Sequence changes in an antibody Fv designed against a lysophospholipase

Target, a lysophospholipase from Alphaproteobacteria (residues written without a prefix): MHLIKLAVGIESVDQLSKRQLKRFKEKGRCIHITRSYPRKLELREDFTSIYWVIKGNIQARQKIREVIEIKNDQSRSICHLVLDKKVVHTEIISHHPFRGWRYMNKNIPNDLILDNKNSRKIYLILKELCLV

Starting Fv (heavy chain H: and light chain L:, each numbered sequentially): VH: DVKLQESGGGSVKLGGSLKLSCVVSGFHFGIYRMSWVRQTPEKRLELVAVIKAKGGKTYYPDNVKGRFTISRDNAENTLYLQMSSLKSEDTALYYCARMGLDRGAMAYWGQGTSVTVSS VL: DIQLTQSPASLAVSLGQRATISCRASQSVSYDGDNLLHWYQHKPGQPPKLLIKYADELDSGVPARFSGSGSGTDFTLNIHPVEEEDTATYYCQHSYKLPGTFGGGTKLEIK

Predicted complex (target, then binder):
């Protein structure tokens, strides 16, 4: 079981990666703050990532290292998702924008290994041609 | 403020039985795998049991398999270790520890409860 | 089971100098882009304290004089500069597969 969320104000995976690395260098950890605790994580059997929607597409993920619920005196809570600093490229899958985070249990994008010369360019061409 | 508190240690004779408990607070117990780790008199650290968050799957190293049983009550935020057929080599300080979500490190440990097995 | 071999077994270091502790795994402990090897400090009368996770990431609140490096099978913990409070036993531990085994420990003394 995974989470999915819109990466608000982010236009590329590289931009997200730079932001997360900067946060990690400045604060020693990469935290994403949400309004609600993902209770269905108590039912999971496997590791969990947050998948990011960027410019109408799922394109990246980060591993969730810890989930912290913080309650205030008003009985309101916020949730800190402690994320791995590494942003992993995924298959590009179209997804319309939405508010907050949601669970994602099916149609999980595969990771992309973009360490070969021109491999990203080739993948994008194949995707536009509907060959992947 | 994550807290783990072990109890139930003590002295027991060879072949005896003992049940350890660990009460936890400050985190959502039901999403984390839990473990028992012991420190021997020789100052070695040994993992002796692991239980999945749902409690269905367990792991034991060969030297305690069949003698130790880890269990959990997620409604009571409590982890257990039932030890039986105790041997002198089971003398140790027993810790409960929270395992990380994704094969992560053991970031939180209790203070430990001492078990002494004597003839 | 994956065996973790630490060296040296004990180490005496002067204040302000560098302590270097090695951990070698009997097989790779890398998975899904992570080096699943962690370092703990253990002082008498206290529980083990996580110092370094995933080979090179400091746990929250750990001083920057601690650092970790390595990948695959060979890993290193460095302490520089060494301070009085660093007198302890240090353990590596992998979380690659069950059982998550610990190294034999390295006792650090300040001379």
């Amino acid at each position: 079981m995974h989470l999915i969320k819109l990466a608000v104000g982010i236009e590329s995976v590289d931009q997200l990666s730079k932001r997360q690395l900067k946060r990690f260098k400045e604060k020693g950890r990469c935290i994403h703050i949400t309004r609600s605790y993902p209770r269905k994580l108590e039912l999971r059997e496997d590791f969990t990532s947050i998948y990011w929607v960027i410019k109408g597409n799922i394109q990246a993920r980060q591993k969730i290292r810890e989930v912290i619920e913080i309650k205030n005196d008003q009985s309101r809570s916020i949730c800190h998702l402690v994320l791995d600093k590494k942003v992993v490229h995924t298959e590009i899958i179209s997804h319309h924008p939405f508010r907050g985070w949601r669970y994602m249990n099916k149609n999980i994008p595969n990771d992309l290994i973009l360490d070969n010369k021109n491999s990203r360019k080739i993948y994008l061409i194949l995707k536009e041609l509907c060959l992947v | 403020d994550v807290k783990l508190q072990e109890s139930g240690g003590g002295s027991v004779k060879l072949g005896g039985s003992l049940k350890l408990s660990c009460v936890v607070s400050g985190f959502h117990f039901g999403i984390y795998r839990m473990s028992w780790v012991r420190q021997t008199p020789e100052k070695r650290l040994e993992l002796v049991a692991v239980i999945k968050a749902k409690g269905g799957k367990t792991y034991y190293p060969d030297n305690v398999k069949g003698r130790f049983t880890i269990s959990r009550d997620n409604a009571e935020n409590t982890l257990y270790l039932q030890m039986s057929s105790l041997k002198s080599e089971d003398t140790a300080l027993y810790y409960c520890a929270r395992m990380g979500l994704d094969r992560g490190a053991m970031a939180y440990w209790g203070q430990g409860t001492s078990v002494t097995v004597s003839s | 089971d994956i065996q973790l071999t630490q060296s040296p077994a004990s180490l005496a270091v002067s204040l302000g100098q560098r302590a270097t502790i090695s951990c070698r795994a009997s097989q790779s402990v890398s998975y899904d882009g992570d080096n699943l090897l962690h370092w703990y400090q253990h002082k008498p009368g206290q529980p083990p304290k996580l110092l370094i996770k995933y080979a090179d990431e400091l746990d929250s609140g750990v001083p920057a004089r601690f650092s970790g490096s390595g990948s695959g099978t060979d890993f290193t913990l460095n302490i520089h500069p060494v301070e009085e409070e660093d007198t302890a036993t240090y353990y590596c531990q992998h979380s690659y597969k069950l059982p998550g085994t610990f190294g034999g420990g390295t006792k650090l003394e300040i001379k």

All structures and outcomes described here were predicted by a structural model, and none was verified by measurement.

Variant 1. The H:I31→R, H:D102→Y variant was predicted to bind worse than the starting design, which served as the first template. H:I31 in CDR-H1 had rested against target V67, and H:D102 in CDR-H3 against F47. The variant could not be placed reliably on the target, possibly because one or both larger side chains fitted poorly. Neither change was kept.

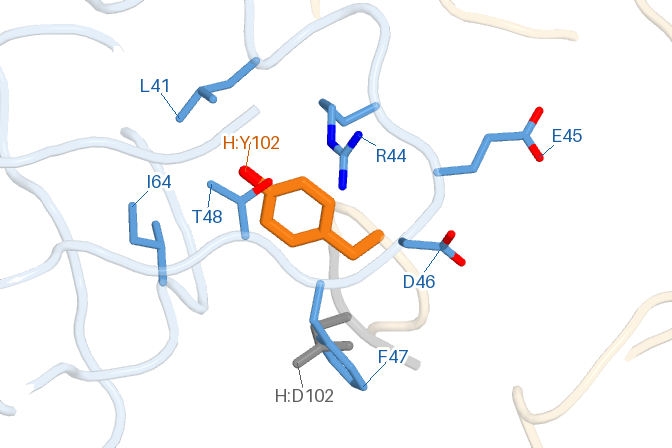
H:D102→Y near R44, E45, D46 and F47, with the old side chain in gray, the new one in orange and target residues in blue. These views use one predicted model apiece and draw its polar contacts as dashes; only those that persist from model to model count as bonds in the text.

Variant 2. With H:L101→W, H:D102→Y and L:D32→E, the Fv was predicted to bind far less tightly than the template. H:L101 had lain against I64, R65 and E66, while L:D32 in CDR-L1 had formed salt bridges with R61 and K63. No dependable binding mode emerged. Adjacent aromatic rings may have crowded CDR-H3, or the longer glutamate may have misplaced its charge. The template was retained.

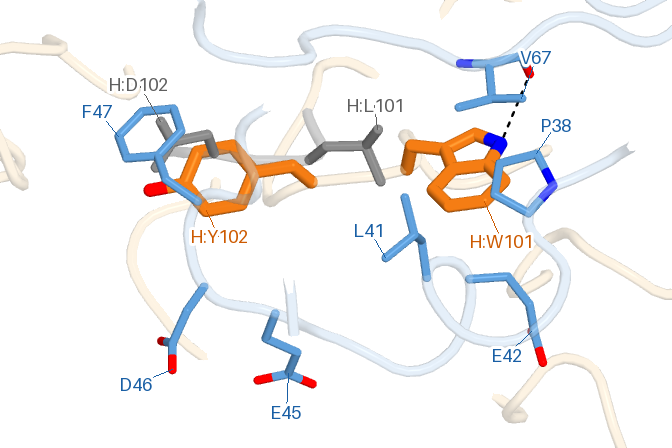
H:L101→W and H:D102→Y, shown with L41, E45, F47 and V67.

Variant 3. In terms of predicted binding, H:A53→G with H:K54→S was a step backward. Both positions lay in CDR-H2, where H:A53 had no consistent target contact and H:K54 only grazed E42. The variant's placement was uncertain, and these sparse contacts did not explain the loss. Both changes were discarded.

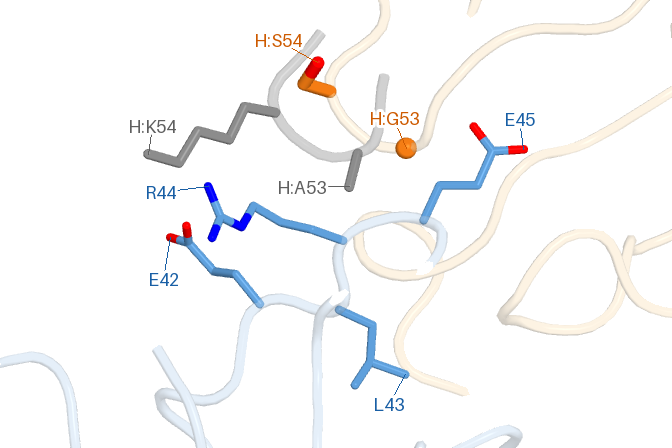
H:K54→S and H:A53→G beside target residues E42 to E45.

Variant 4. The pair H:H28→R and H:I31→Q was of interest because it improved predicted binding. In CDR-H1, H:R28 stayed against Y37 and replaced the histidine's hydrogen bond to E69 with a salt bridge, although it approached the similarly charged R39. H:Q31 gave up the V67 contact, settled against Y37 and R39, and hydrogen-bonded to Y37 and the backbone of P38, R39 and L41. An amide, which both donates and accepts hydrogen bonds, plausibly suited this target loop better than isoleucine. Neither change was tested alone, and both entered the template.

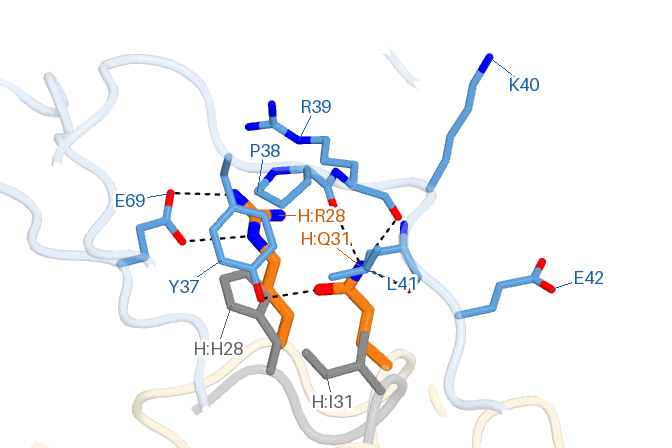
H:I31→Q and H:H28→R with Y37, P38, R39, L41 and E69.

Variant 5. After L:Y31→F and L:D34→E, modelled binding moved sharply downward. In the template's CDR-L1, L:Y31 had hydrogen-bonded to D46 and leaned on F47, and L:D34 had formed salt bridges with K63 and R65. Phenylalanine lacks the hydroxyl for that hydrogen bond, and glutamate holds its charge farther out. Either could have mattered, but the variant's geometry was too uncertain to tell. The template stood.

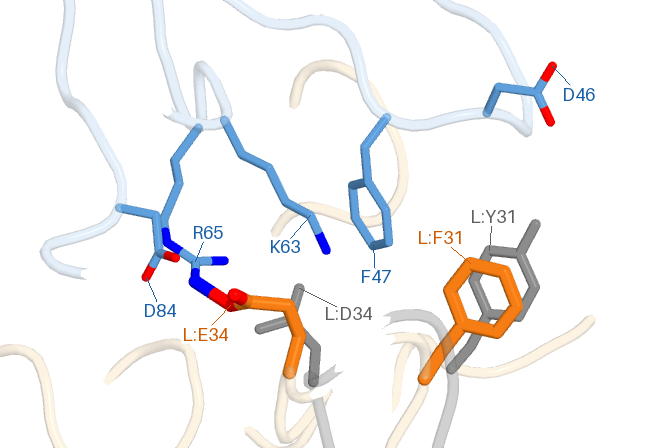
L:D34→E and L:Y31→F with D46, F47, K63, R65 and D84.

Variant 6. The H:R28→N, H:Y32→W variant was predicted to bind much worse. H:R28 had supplied the salt bridge to E69, and H:Y32, also in CDR-H1, a hydrogen bond to the V67 backbone. No reliable complex was obtained. Neutral asparagine cannot form a salt bridge, and the bulkier tryptophan probably could not reproduce the tyrosine's bonding geometry. Neither change was adopted.

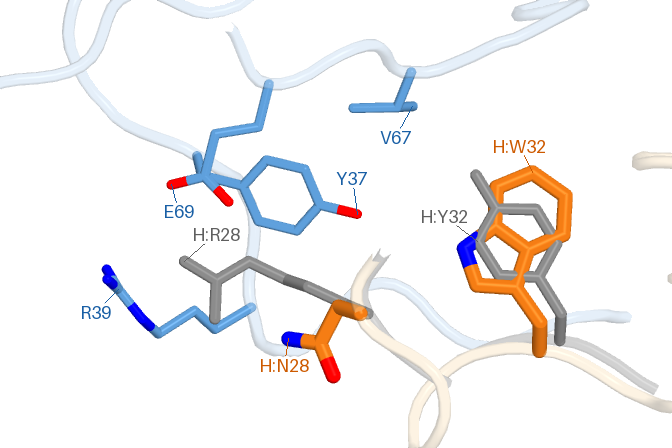
H:R28→N and H:Y32→W laid onto the template's pose, with Y37, R39, V67 and E69.

Variant 7. With H:R103→S and L:Y31→F, the Fv was expected to bind far less tightly than the template. H:R103 in CDR-H3 had hydrogen-bonded to the E45 backbone and, like L:Y31, touched F47. The model could not settle on an orientation. L:Y31→F had also accompanied the large loss in variant 5, suggesting a role for its hydroxyl's bond to D46, although a second change was present each time. Both changes were dropped.

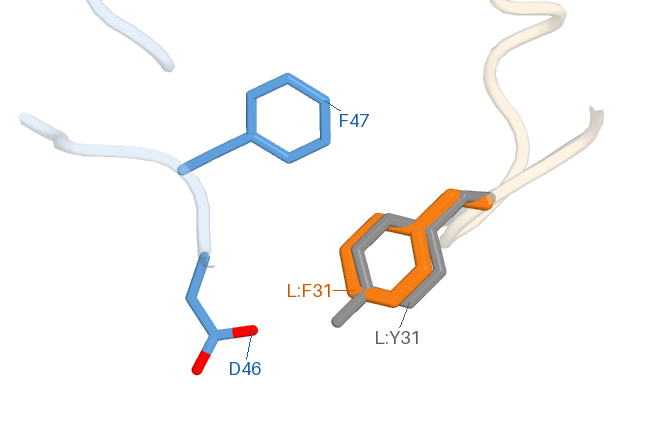
L:Y31→F superimposed on the template's pose, beside D46 and F47.

Variant 8. For computed binding, H:R98→N with H:L101→K was a large step backward. These CDR-H3 residues had engaged the region around a target strand, H:R98 through a salt bridge to E66 and H:L101 through contact with L43, I64 and R65. The new contacts could not be assigned with confidence. Losing the charge pair, or putting a charge where leucine had nestled, were both plausible costs. The template was unchanged.

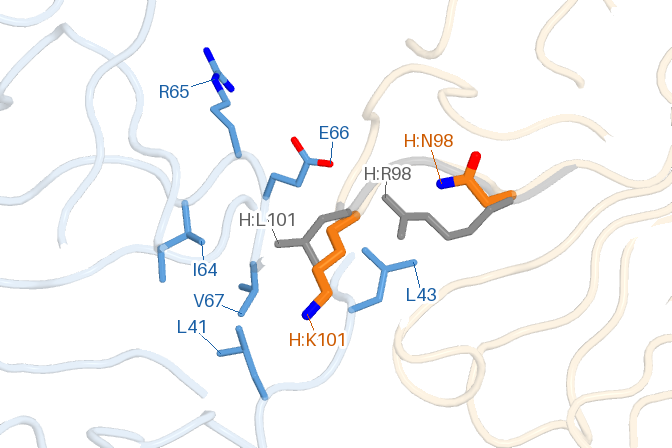
H:L101→K and H:R98→N laid onto the template's pose, with L43, I64, R65 and E66.

Variant 9. The combination H:D102→G, H:R103→K and L:S60→E merited attention because it strengthened predicted binding. In CDR-L2, L:S60 had hardly reached R29, whereas the longer, acidic L:E60 lay against it and formed a salt bridge. H:G102 lost the aspartate's F47 contact and its hydrogen bonds to the R44 and T48 backbone, and only brushed E45 and D46. H:K103 kept the F47 contact but not the bond to E45, and L:Y31 gained packing against D46. The new charge pair may have helped, as may removing an acid near E45 and D46. All three changes were carried forward.

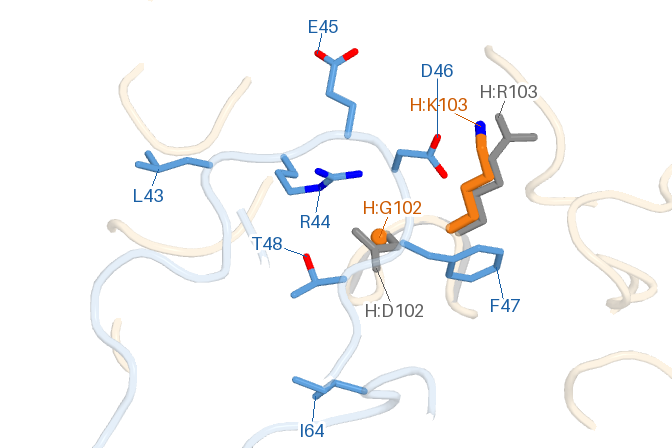
H:D102→G and H:R103→K alongside target residues L43 to T48 and I64.

Variant 10. After H:A53→G and L:G33→R, modelled binding moved upward. L:G33 in CDR-L1 had made a backbone hydrogen bond to K86. The arginine instead reached V88 and D111 and formed a salt bridge with the latter, despite the nearby positive R61. It may also have offset repulsion between L:D32 and D111. Elsewhere, H:K54 closed onto E42 and L:L36 onto F47. Position H:53 made no stable contact before or after, so the arginine was the likelier contributor, though it was not isolated. Both changes joined the template.

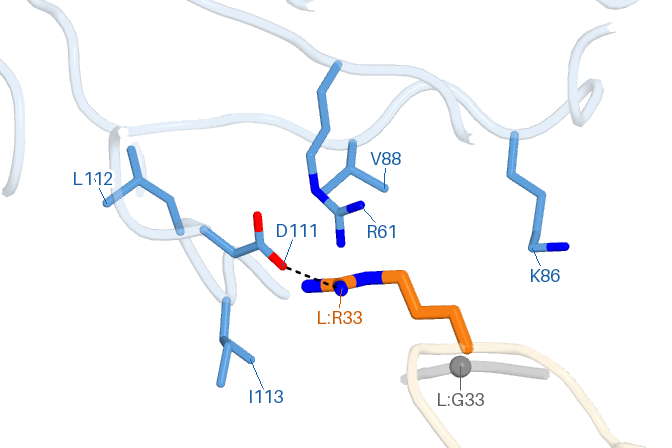
L:G33→R with R61, K86, V88 and D111.

Variant 11. The H:T58→A, H:A105→G, L:Y54→F variant was predicted to bind worse. Neither H:58 in CDR-H2 nor H:105 in CDR-H3 held a steady target contact in either form. In CDR-L2, L:F54 retained the tyrosine's contact with R65 but not with F47. H:K103 also parted from F47, and L:Y31 lost its hydrogen bond and packing with D46. This suggested a looser fit around that target loop, and the changes were set aside.

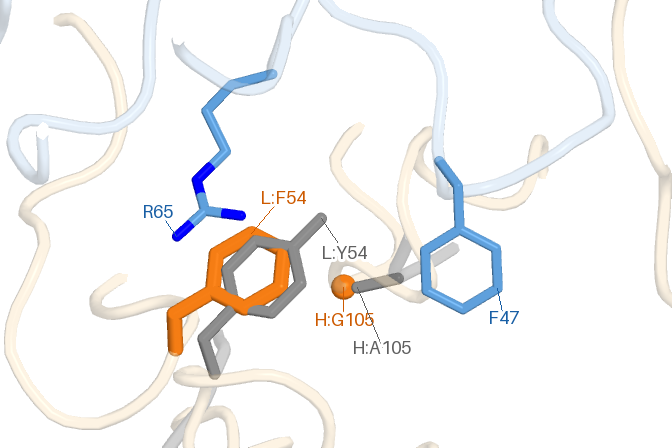
L:Y54→F and H:A105→G with F47 and R65.

Variant 12. With H:Q31→R, H:Y108→R and L:D34→L, the Fv was predicted to bind far less tightly than the template. It adopted a different pose, without the hydrogen bonds from H:Q31 to the Y37 loop and from H:Y108 in CDR-H3 to E66, or the salt bridges from L:D34 to K63, R65 and K86. Instead, L:L34 lay against K117, R120 and K121, H:R31 skimmed L129, and H:R108 found no steady partner. Removing several polar anchors together probably undermined the original pose. The template was retained.

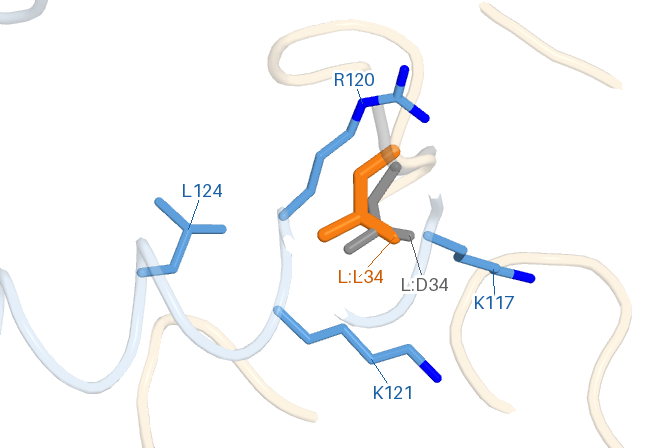
L:D34→L with the template laid onto the variant's pose, near K117, R120, K121 and L124.

Variant 13. In terms of predicted binding, H:M106→L with L:Y54→F was neither a clear gain nor a clear loss. Position H:106 in CDR-H3 had no lasting target contact with either side chain, and H:K54 lost its packing against E42. L:F54 touched both F47 and R65, as tyrosine had, suggesting that the ring mattered more here than the hydroxyl. The changes were not adopted.

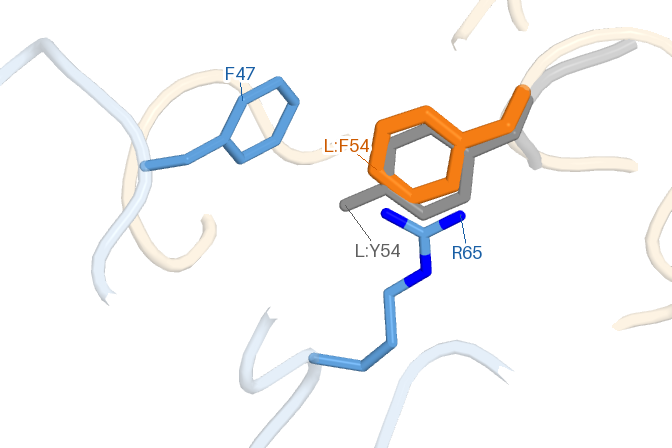
L:Y54→F beside F47 and R65.

Variant 14. The pair H:A105→G and L:Y54→F was of interest because it impaired predicted binding. As in variant 11, L:F54 and H:K103 lost F47, and L:Y31 lost its hydrogen bond to D46. The bond from H:Y108 to E66 also disappeared, while H:Q31 gained contact with L43. Because L:Y54→F had been tolerated in variant 13, H:A105→G was the likelier cause, alone or together with it. Although position H:105 had no steady target contact, glycine there may have loosened CDR-H3. The template stood.

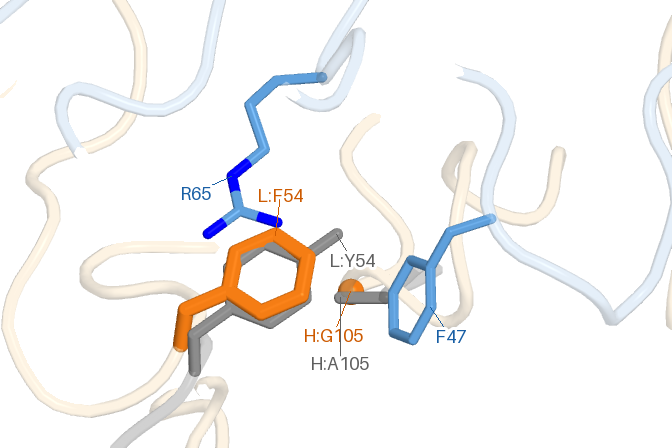
L:Y54→F and H:A105→G, shown near F47 and R65.

Variant 15. After H:G53→K and H:L101→Y, modelled binding fell steeply. H:L101 had sat against R65 and E66, whereas H:G53 had no regular partner, and the variant yielded no trustworthy arrangement. Together with variants 2 and 8, this suggested that H:101 poorly accommodated aromatic or charged side chains, although each replacement came with other changes. Neither change was kept.

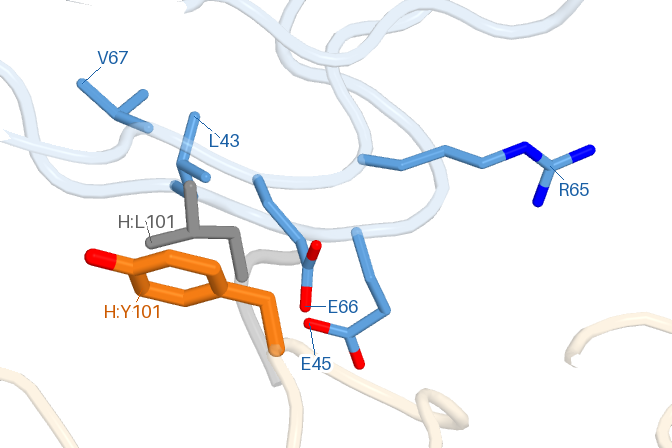
H:L101→Y with L43, E45, R65, E66 and V67.

The best design overall was variant 10, which carried H:H28→R, H:I31→Q, H:A53→G, H:D102→G, H:R103→K, L:G33→R and L:S60→E. It was predicted to bind far better than the starting Fv, and its interface was modelled with confidence.

Final sequence: VH: DVKLQESGGGSVKLGGSLKLSCVVSGFRFGQYRMSWVRQTPEKRLELVAVIKGKGGKTYYPDNVKGRFTISRDNAENTLYLQMSSLKSEDTALYYCARMGLGKGAMAYWGQGTSVTVSS VL: DIQLTQSPASLAVSLGQRATISCRASQSVSYDRDNLLHWYQHKPGQPPKLLIKYADELDEGVPARFSGSGSGTDFTLNIHPVEEEDTATYYCQHSYKLPGTFGGGTKLEIK

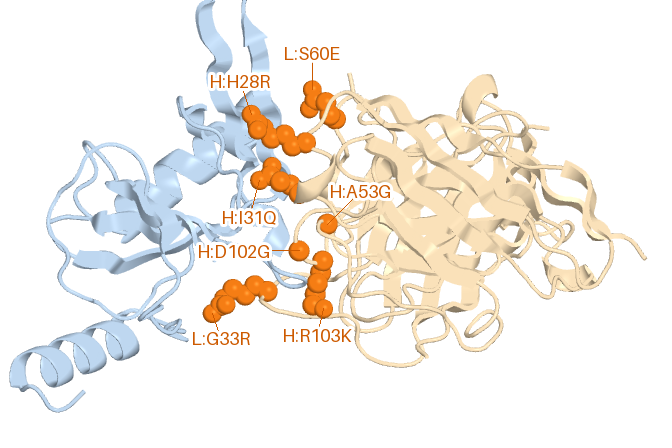
The whole final complex, with the target in pale blue, the binder in pale orange and side chains differing from the start as orange spheres.

Overall, the predictions favored charges matched to each patch of the target. Arginines at H:28, H:98 and L:33 paired with E69, E66 and D111, respectively. Aspartates at L:32 and L:34 met the basic cluster of R61, K63, R65 and K86, while glutamates at L:57 and L:60 reached R65 and R29. The favored hydrogen-bonding residues were glutamine at H:31 for the Y37 loop, tyrosine at L:31 for D46 and tyrosine at H:108 for E66. Leucine at H:101 fitted against R65 and E66, and F47 was surrounded by L:Y31, L:L36, H:K103 and an aromatic ring at L:54.

The predictions disfavored variants with aromatic or charged residues at H:101, tyrosine at H:102, arginine at H:31, phenylalanine at L:31 or glycine at H:105, as well as those that removed the charge of a salt-bridging residue or lengthened the CDR-L1 aspartates. Because every variant combined changes, these preferences at single positions remain inferences.